# Designing a minibinder against a PemK-like protein

The target is a PemK-like protein from a Vulcanimicrobiota bacterium.

Target sequence: MTPGSIVVVDWRDALPESGEPSKQRPAVVVGRGDLFHGDFGYLLVVPLTGDAAMCIAEASVEVPPTRENYCSKRCYALSWNVQSVPKRRVRATEARVTAAELKAIRDQIARLVER

Starting binder sequence: GIKEQLKNMLRILKEDPENFHENALSLRQELLEEGRAQGPEAEKEMRKYLDELHEILLKNEEDIEKFFEEAEKLVEKI

All structures and binding outcomes here are computer predictions, not measurements.

## Binder helix 2, facing target Y70, S72 and R91

Problem: Where does the mutant with L25->Q and R28->L stand in predicted binding against the parent sequence, meaning the best design so far?

Solution: Far behind. Binder L25 and R28 originally rest against target Y70, and R28 also hydrogen-bonds to it and forms a salt bridge with target E94. The mutant cannot be placed reliably on the target, and the two swaps' effects cannot be separated.

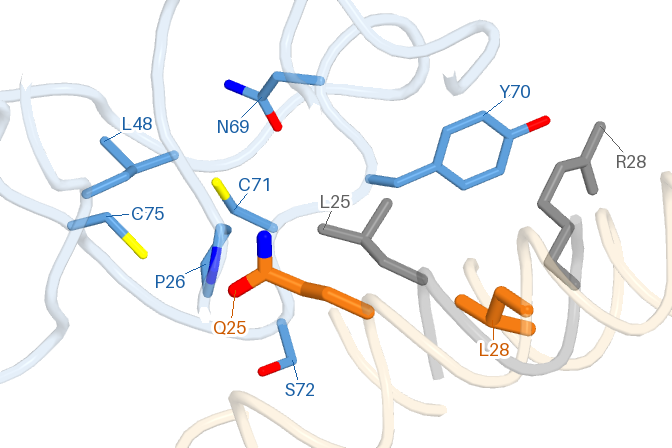
L25->Q and R28->L near target P26, Y70 and C71, with old side chains gray, new ones orange and target residues blue. These views use one predicted model apiece and draw its polar contacts as dashes; the text goes by what most predictions agree on, which may be fewer bonds.

Problem: Is predicted binding better after H21->Q, S26->A and E62->K, or not?

Solution: Not better, but about the same. Binder Q21 trades histidine's contact with target P26 for hydrogen bonds to target S72. A26 loses serine's hydrogen bonds to target Q24 and R91, and loop position 62 loses a faint contact. Gains and losses may cancel, and the swaps are dropped.

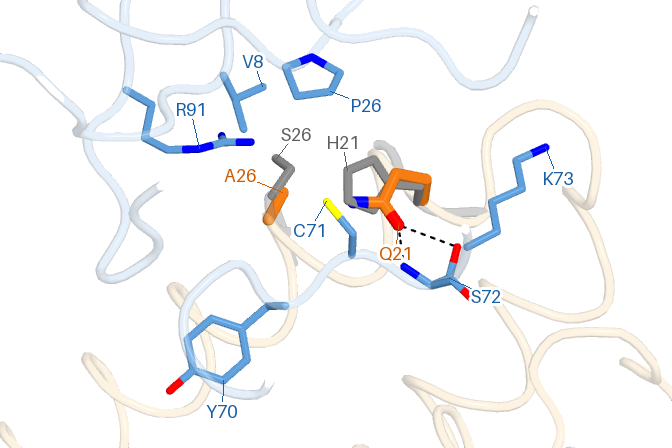
H21->Q and S26->A near target V8, P26, S72 and R91.

Problem: How does the mutant with F20->H and E30->D stack up against the parent sequence?

Solution: Ahead in predicted binding, so both swaps are kept. Binder H20 only grazes target S72, where phenylalanine packs. The shorter D30 keeps the salt bridge to target R91, and binder E33 gains another. Two acids around that arginine may help, though neither swap is tested alone.

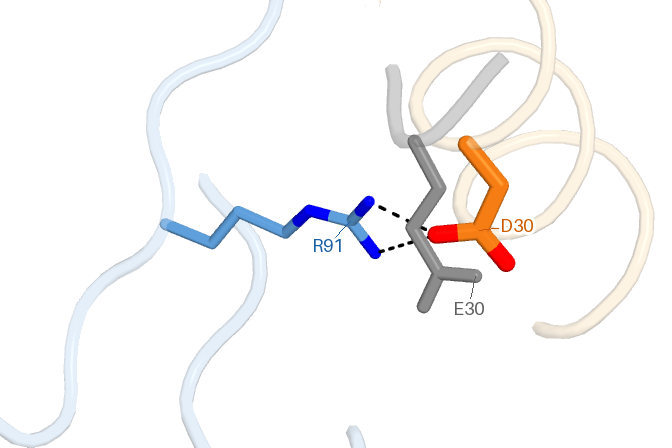
E30->D beside target R91.

Problem: Where does R28->S leave the binder relative to the parent sequence?

Solution: Far behind in predicted binding. No dependable bound arrangement emerges. Serine is short and neutral, so it probably can neither cover the ring of target Y70 nor pair with target E94 as arginine does.

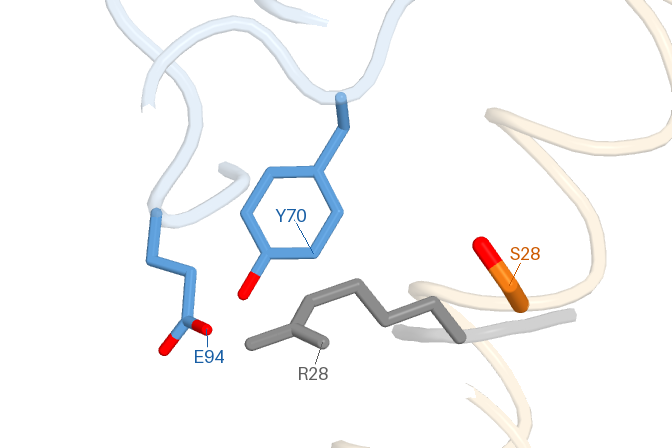
R28->S beside target Y70 and E94.

Problem: Do R28->H and E33->T improve predicted binding, or not?

Solution: No, it is worse. Binder H28 keeps the packing and hydrogen bond with target Y70 but loses the salt bridge to target E94, while T33 loses the one to target R91. New contacts elsewhere apparently do not make up for the missing charge pairs.

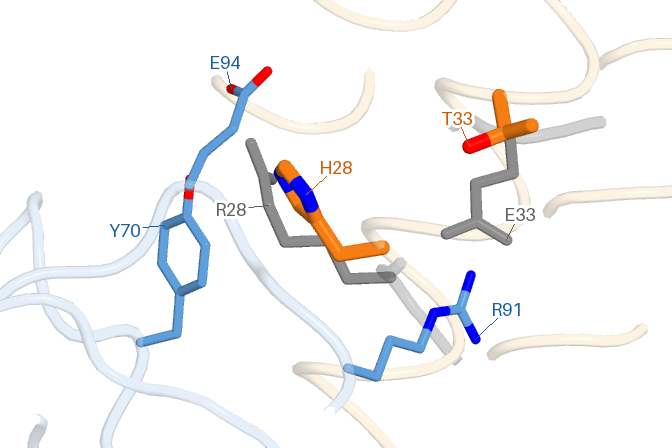
R28->H and E33->T near target Y70, R91 and E94.

Problem: How does the H21->A mutant compare with the parent sequence?

Solution: Far ahead in predicted binding, and the swap is carried forward. Binder H21 lies against target C71 and C75, whereas A21 meets target K73. Binder N19 and E22 now engage target R25, and E22 hydrogen-bonds to the backbone of target G50. Removing the ring plausibly lets this end of the helix settle better.

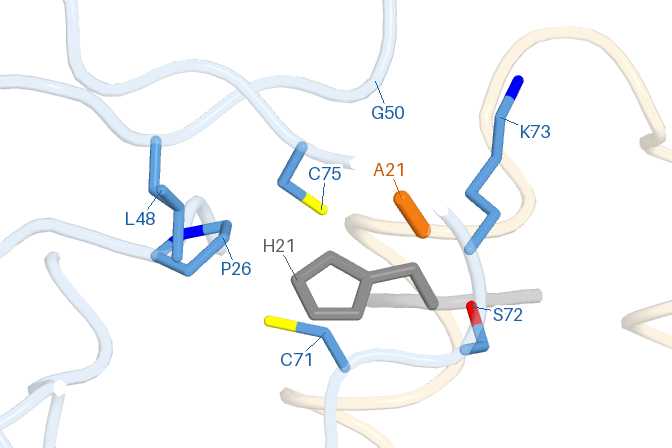
H21->A among target G50, C71, K73 and C75.

## The target's V8 and Q24 strands and surrounding loops

Problem: Where does the S26->V mutant stand relative to the parent sequence?

Solution: Ahead in modelled binding, so V26 stays. In this parent sequence, binder S26 touches target Q24 without hydrogen-bonding to it. Valine keeps that contact and adds target V8, suggesting that a small nonpolar group suits the spot better than a hydroxyl.

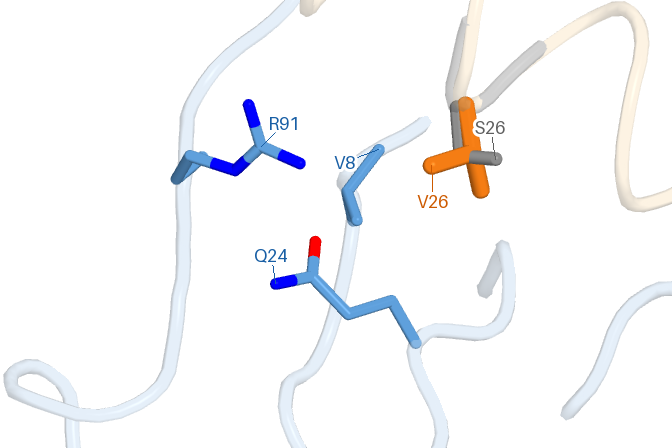
S26->V near target V8, Q24 and R91.

Problem: Is binding expected to improve after V26->I and L58->F, or not?

Solution: No, it is expected to worsen. Binder I26 additionally reaches target P26, and F58 on helix 3 covers target P65, T66 and R67 as leucine does. Binder H54 loses its hydrogen bond to the backbone of target T66, so extra bulk at either site may shift the fit.

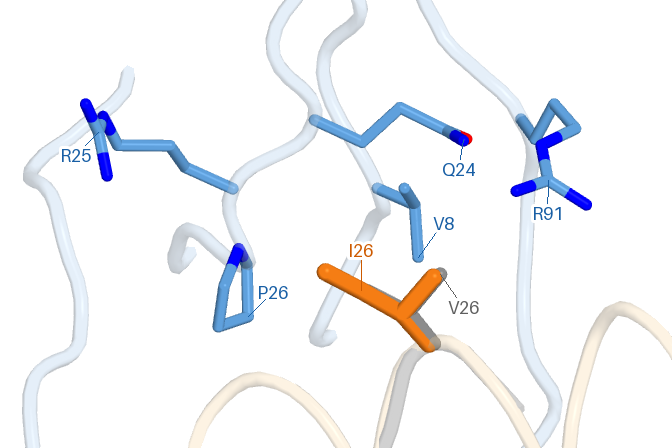
V26->I near target V8, Q24 and P26.

Problem: How does the E55->D mutant stack up on predicted binding?

Solution: Roughly level, and the parent sequence keeps E55. Either acid on binder helix 3 forms a salt bridge with target R67, so side-chain length seems to matter little for this pair.

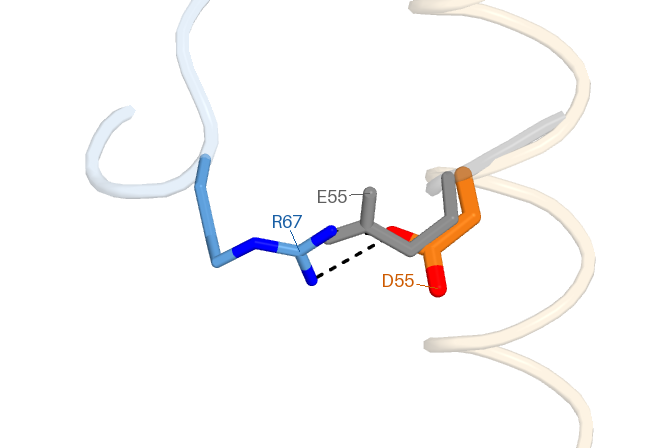
E55->D beside target R67.

Problem: Where does R28->M put the binder relative to the parent sequence?

Solution: Far behind in computed binding. Methionine is long but uncharged, forms no salt bridge with target E94 and only brushes target Y70. Binder R36 pairs with that glutamate instead, apparently a poor substitute for an arginine that engages both residues.

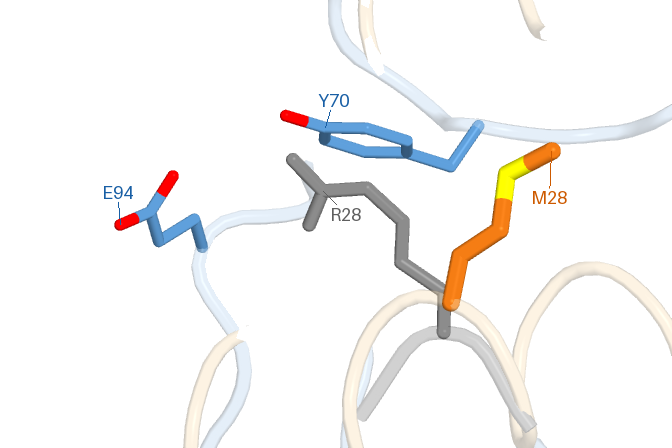
R28->M beside target Y70 and E94.

Problem: Is predicted binding better with V26->D and E33->D, or not?

Solution: No, it is much worse. Binder D33 still pairs with target R91 but no longer packs against it, and D26 loses target V8. Placing a charge beside that nonpolar side chain is a likely cost, though the swaps are not separated.

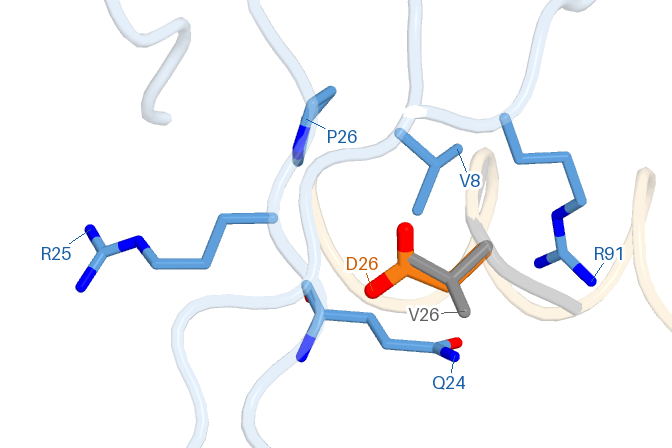
V26->D near target V8, Q24 and R91.

Problem: How does the mutant with A24->M and R28->P fare against the parent sequence?

Solution: It falls far behind in predicted binding. Its position on the target is uncertain, so its contacts are unknown. Proline removes the partner of target Y70 and E94 and may distort helix 2, while methionine adds bulk where binder A24 just grazes target S72.

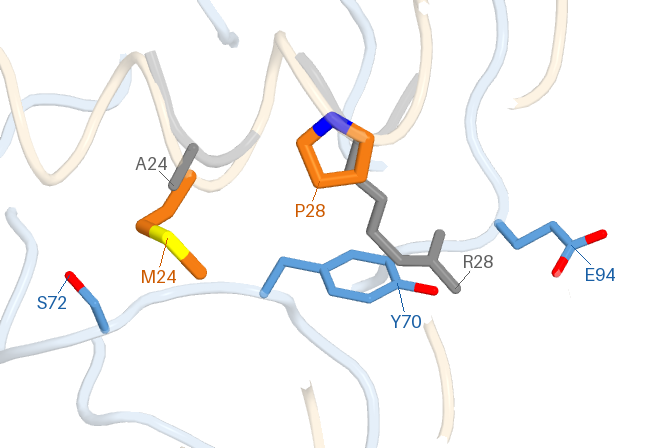
A24->M and R28->P near target Y70, S72 and E94.

## Binder helix 3 and the target loop around R67

Problem: Where does the mutant with E33->I, E55->I and L57->M stand?

Solution: Behind the parent sequence in predicted binding. The isoleucines give up salt bridges to target R91 and R67, and binder M57 keeps target S72 but loses target P65. Any of these losses could contribute.

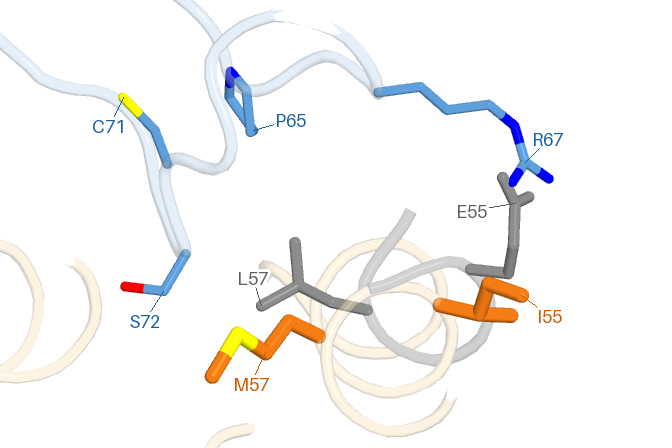
L57->M and E55->I near target P65, R67 and S72.

Problem: Is modelled binding better after D51->W, E55->Y and L57->T, or not?

Solution: Better, yes, and all three enter the parent sequence. Binder W51 replaces a hydrogen bond to target Y70 with packing against target R67 and Y70. Y55 makes no lasting contact, and T57 still meets target P65 and S72. Tryptophan's broad ring may outweigh the lost salt bridge at position 55, but no mutant isolates it.

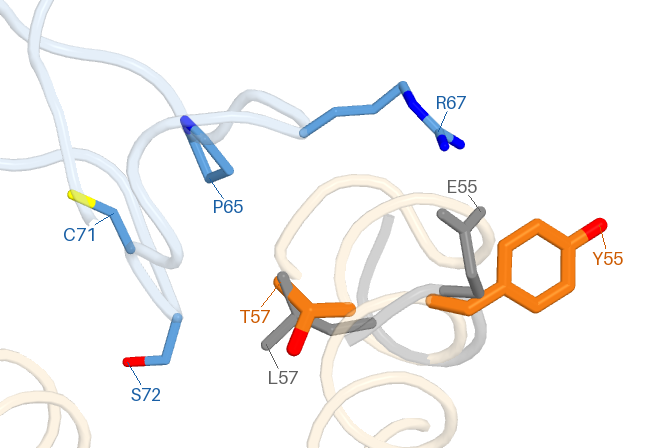
L57->T and E55->Y near target P65, R67 and S72.

## Binder helix 2, from target R25 to E94

Problem: How does the mutant with E22->D and L25->P measure up to the parent sequence?

Solution: Far behind in predicted binding. Binder D22 gains a salt bridge to target R25 but loses hydrogen bonds to target T49 and G50. Binder L25 nestles against target P26, Y70 and C71, whereas proline makes only glancing contacts and may bend the helix.

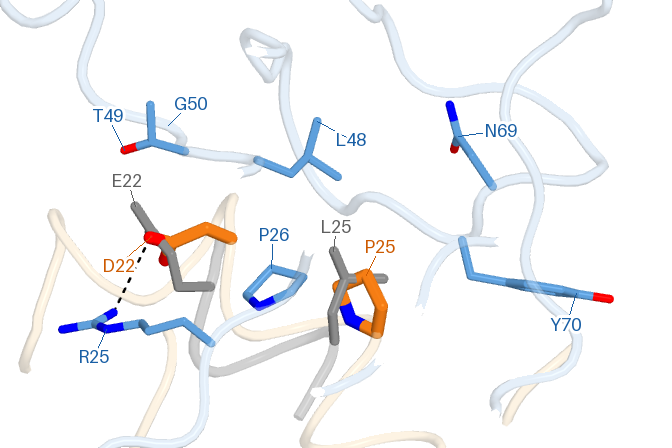
E22->D and L25->P near target R25, T49, G50 and Y70.

Problem: Where do V26->Y and L58->H leave the binder relative to the parent sequence?

Solution: Far behind in computed binding. No convincing complex forms. Tyrosine may be too large for valine's place against target V8 and Q24, and histidine may poorly replace leucine along target P65, T66 and R67.

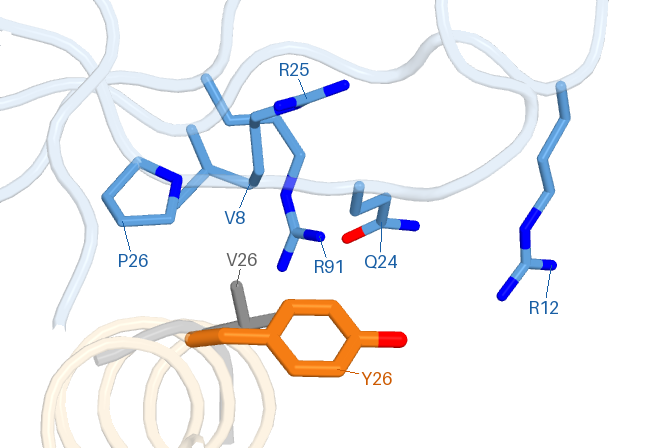
V26->Y near target V8, Q24 and R91.

Problem: Do D30->Q, L32->Q and E33->Q improve predicted binding, or not?

Solution: No, it is much worse. Binder Q30 and Q32 hydrogen-bond to target Q24 and E94 respectively, but both salt bridges to target R91 vanish, as does the one between binder R28 and target E94. Neutral amides seem to be poor replacements for this charged network.

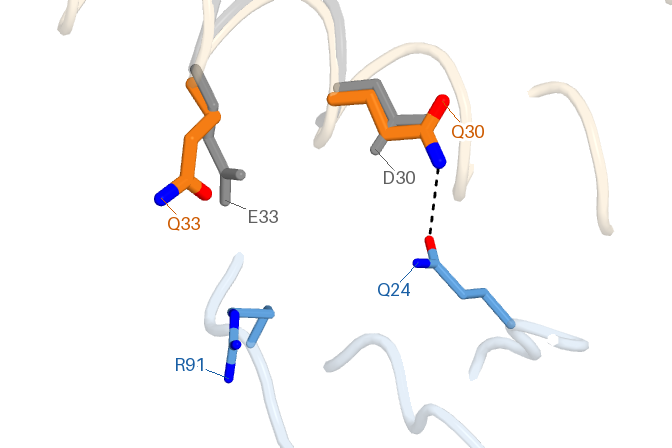
D30->Q and E33->Q near target Q24 and R91.

Problem: How does the mutant with L25->A, E33->S and R47->V stack up against the parent sequence?

Solution: Far behind in predicted binding. The swaps remove the leucine lying against target P26, Y70 and C71, along with charged partners of target R91 and E94. Without a reliable bound structure, contacts cannot show which loss matters most.

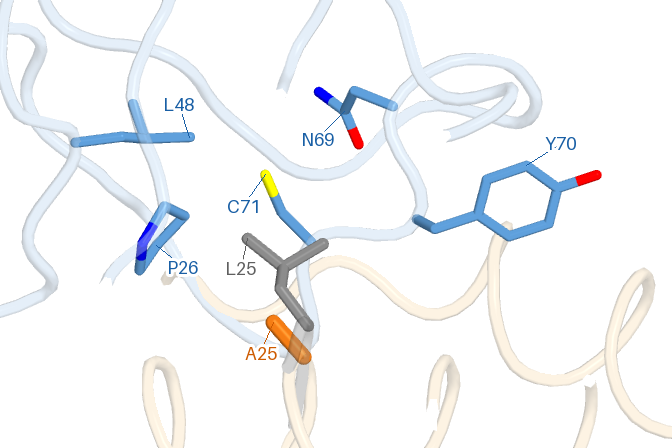
L25->A, laid onto the parent sequence's pose, near target P26, Y70 and C71.

Problem: Where does the mutant with N19->S, E22->A and R28->Q stand?

Solution: Far behind the parent sequence in modelled binding. Binder loop residue 19 loses its hydrogen bond to target R25, and A22 retains only target P26. Q28 still contacts target Y70 but no longer pairs with target E94. The combined loss of polar contacts probably explains the drop.

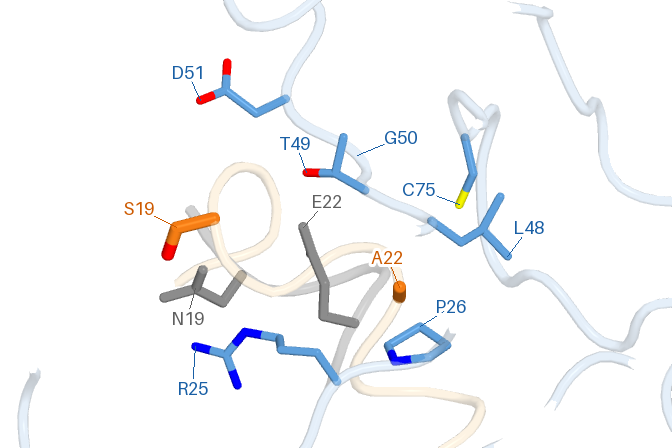
E22->A and N19->S near target R25, P26, T49 and G50.

## The whole interface

The best design carries F20->H, H21->A, S26->V, E30->D, D51->W, E55->Y and L57->T. It is predicted to bind far better than the starting binder, with a confidently modelled interface.

Final binder sequence: GIKEQLKNMLRILKEDPENHAENALVLRQDLLEEGRAQGPEAEKEMRKYLWELHYITLKNEEDIEKFFEEAEKLVEKI

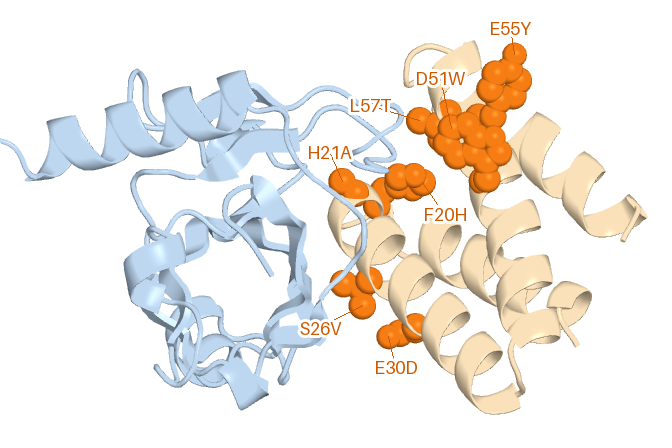
The final complex, with the target pale blue, the binder pale orange and side chains that differ from the start as orange spheres.

The clearest lessons come from single swaps on binder helix 2. The predictions favor arginine at 28, spanning target Y70 and E94; a small alanine at 21, beside target K73; and a compact, nonpolar valine at 26, against target V8 and Q24.

With less certainty, because these swaps come in groups, they favor binder L25 against target P26, Y70 and C71, binder N19 and E22 hydrogen-bonding around target R25, T49 and G50, and acids at 30 and 33 facing target R91. On helix 3, the favored design lays W51, H54, T57 and L58 along the target loop from P65 to S72, while the salt bridge from binder position 55 appears dispensable in that setting.

The predictions disfavor every tested replacement of binder R28. They also go against mutants that put proline in helix 2, replace L25, remove the acids facing target R91, or give binder position 26 a negative charge or more bulk than valine.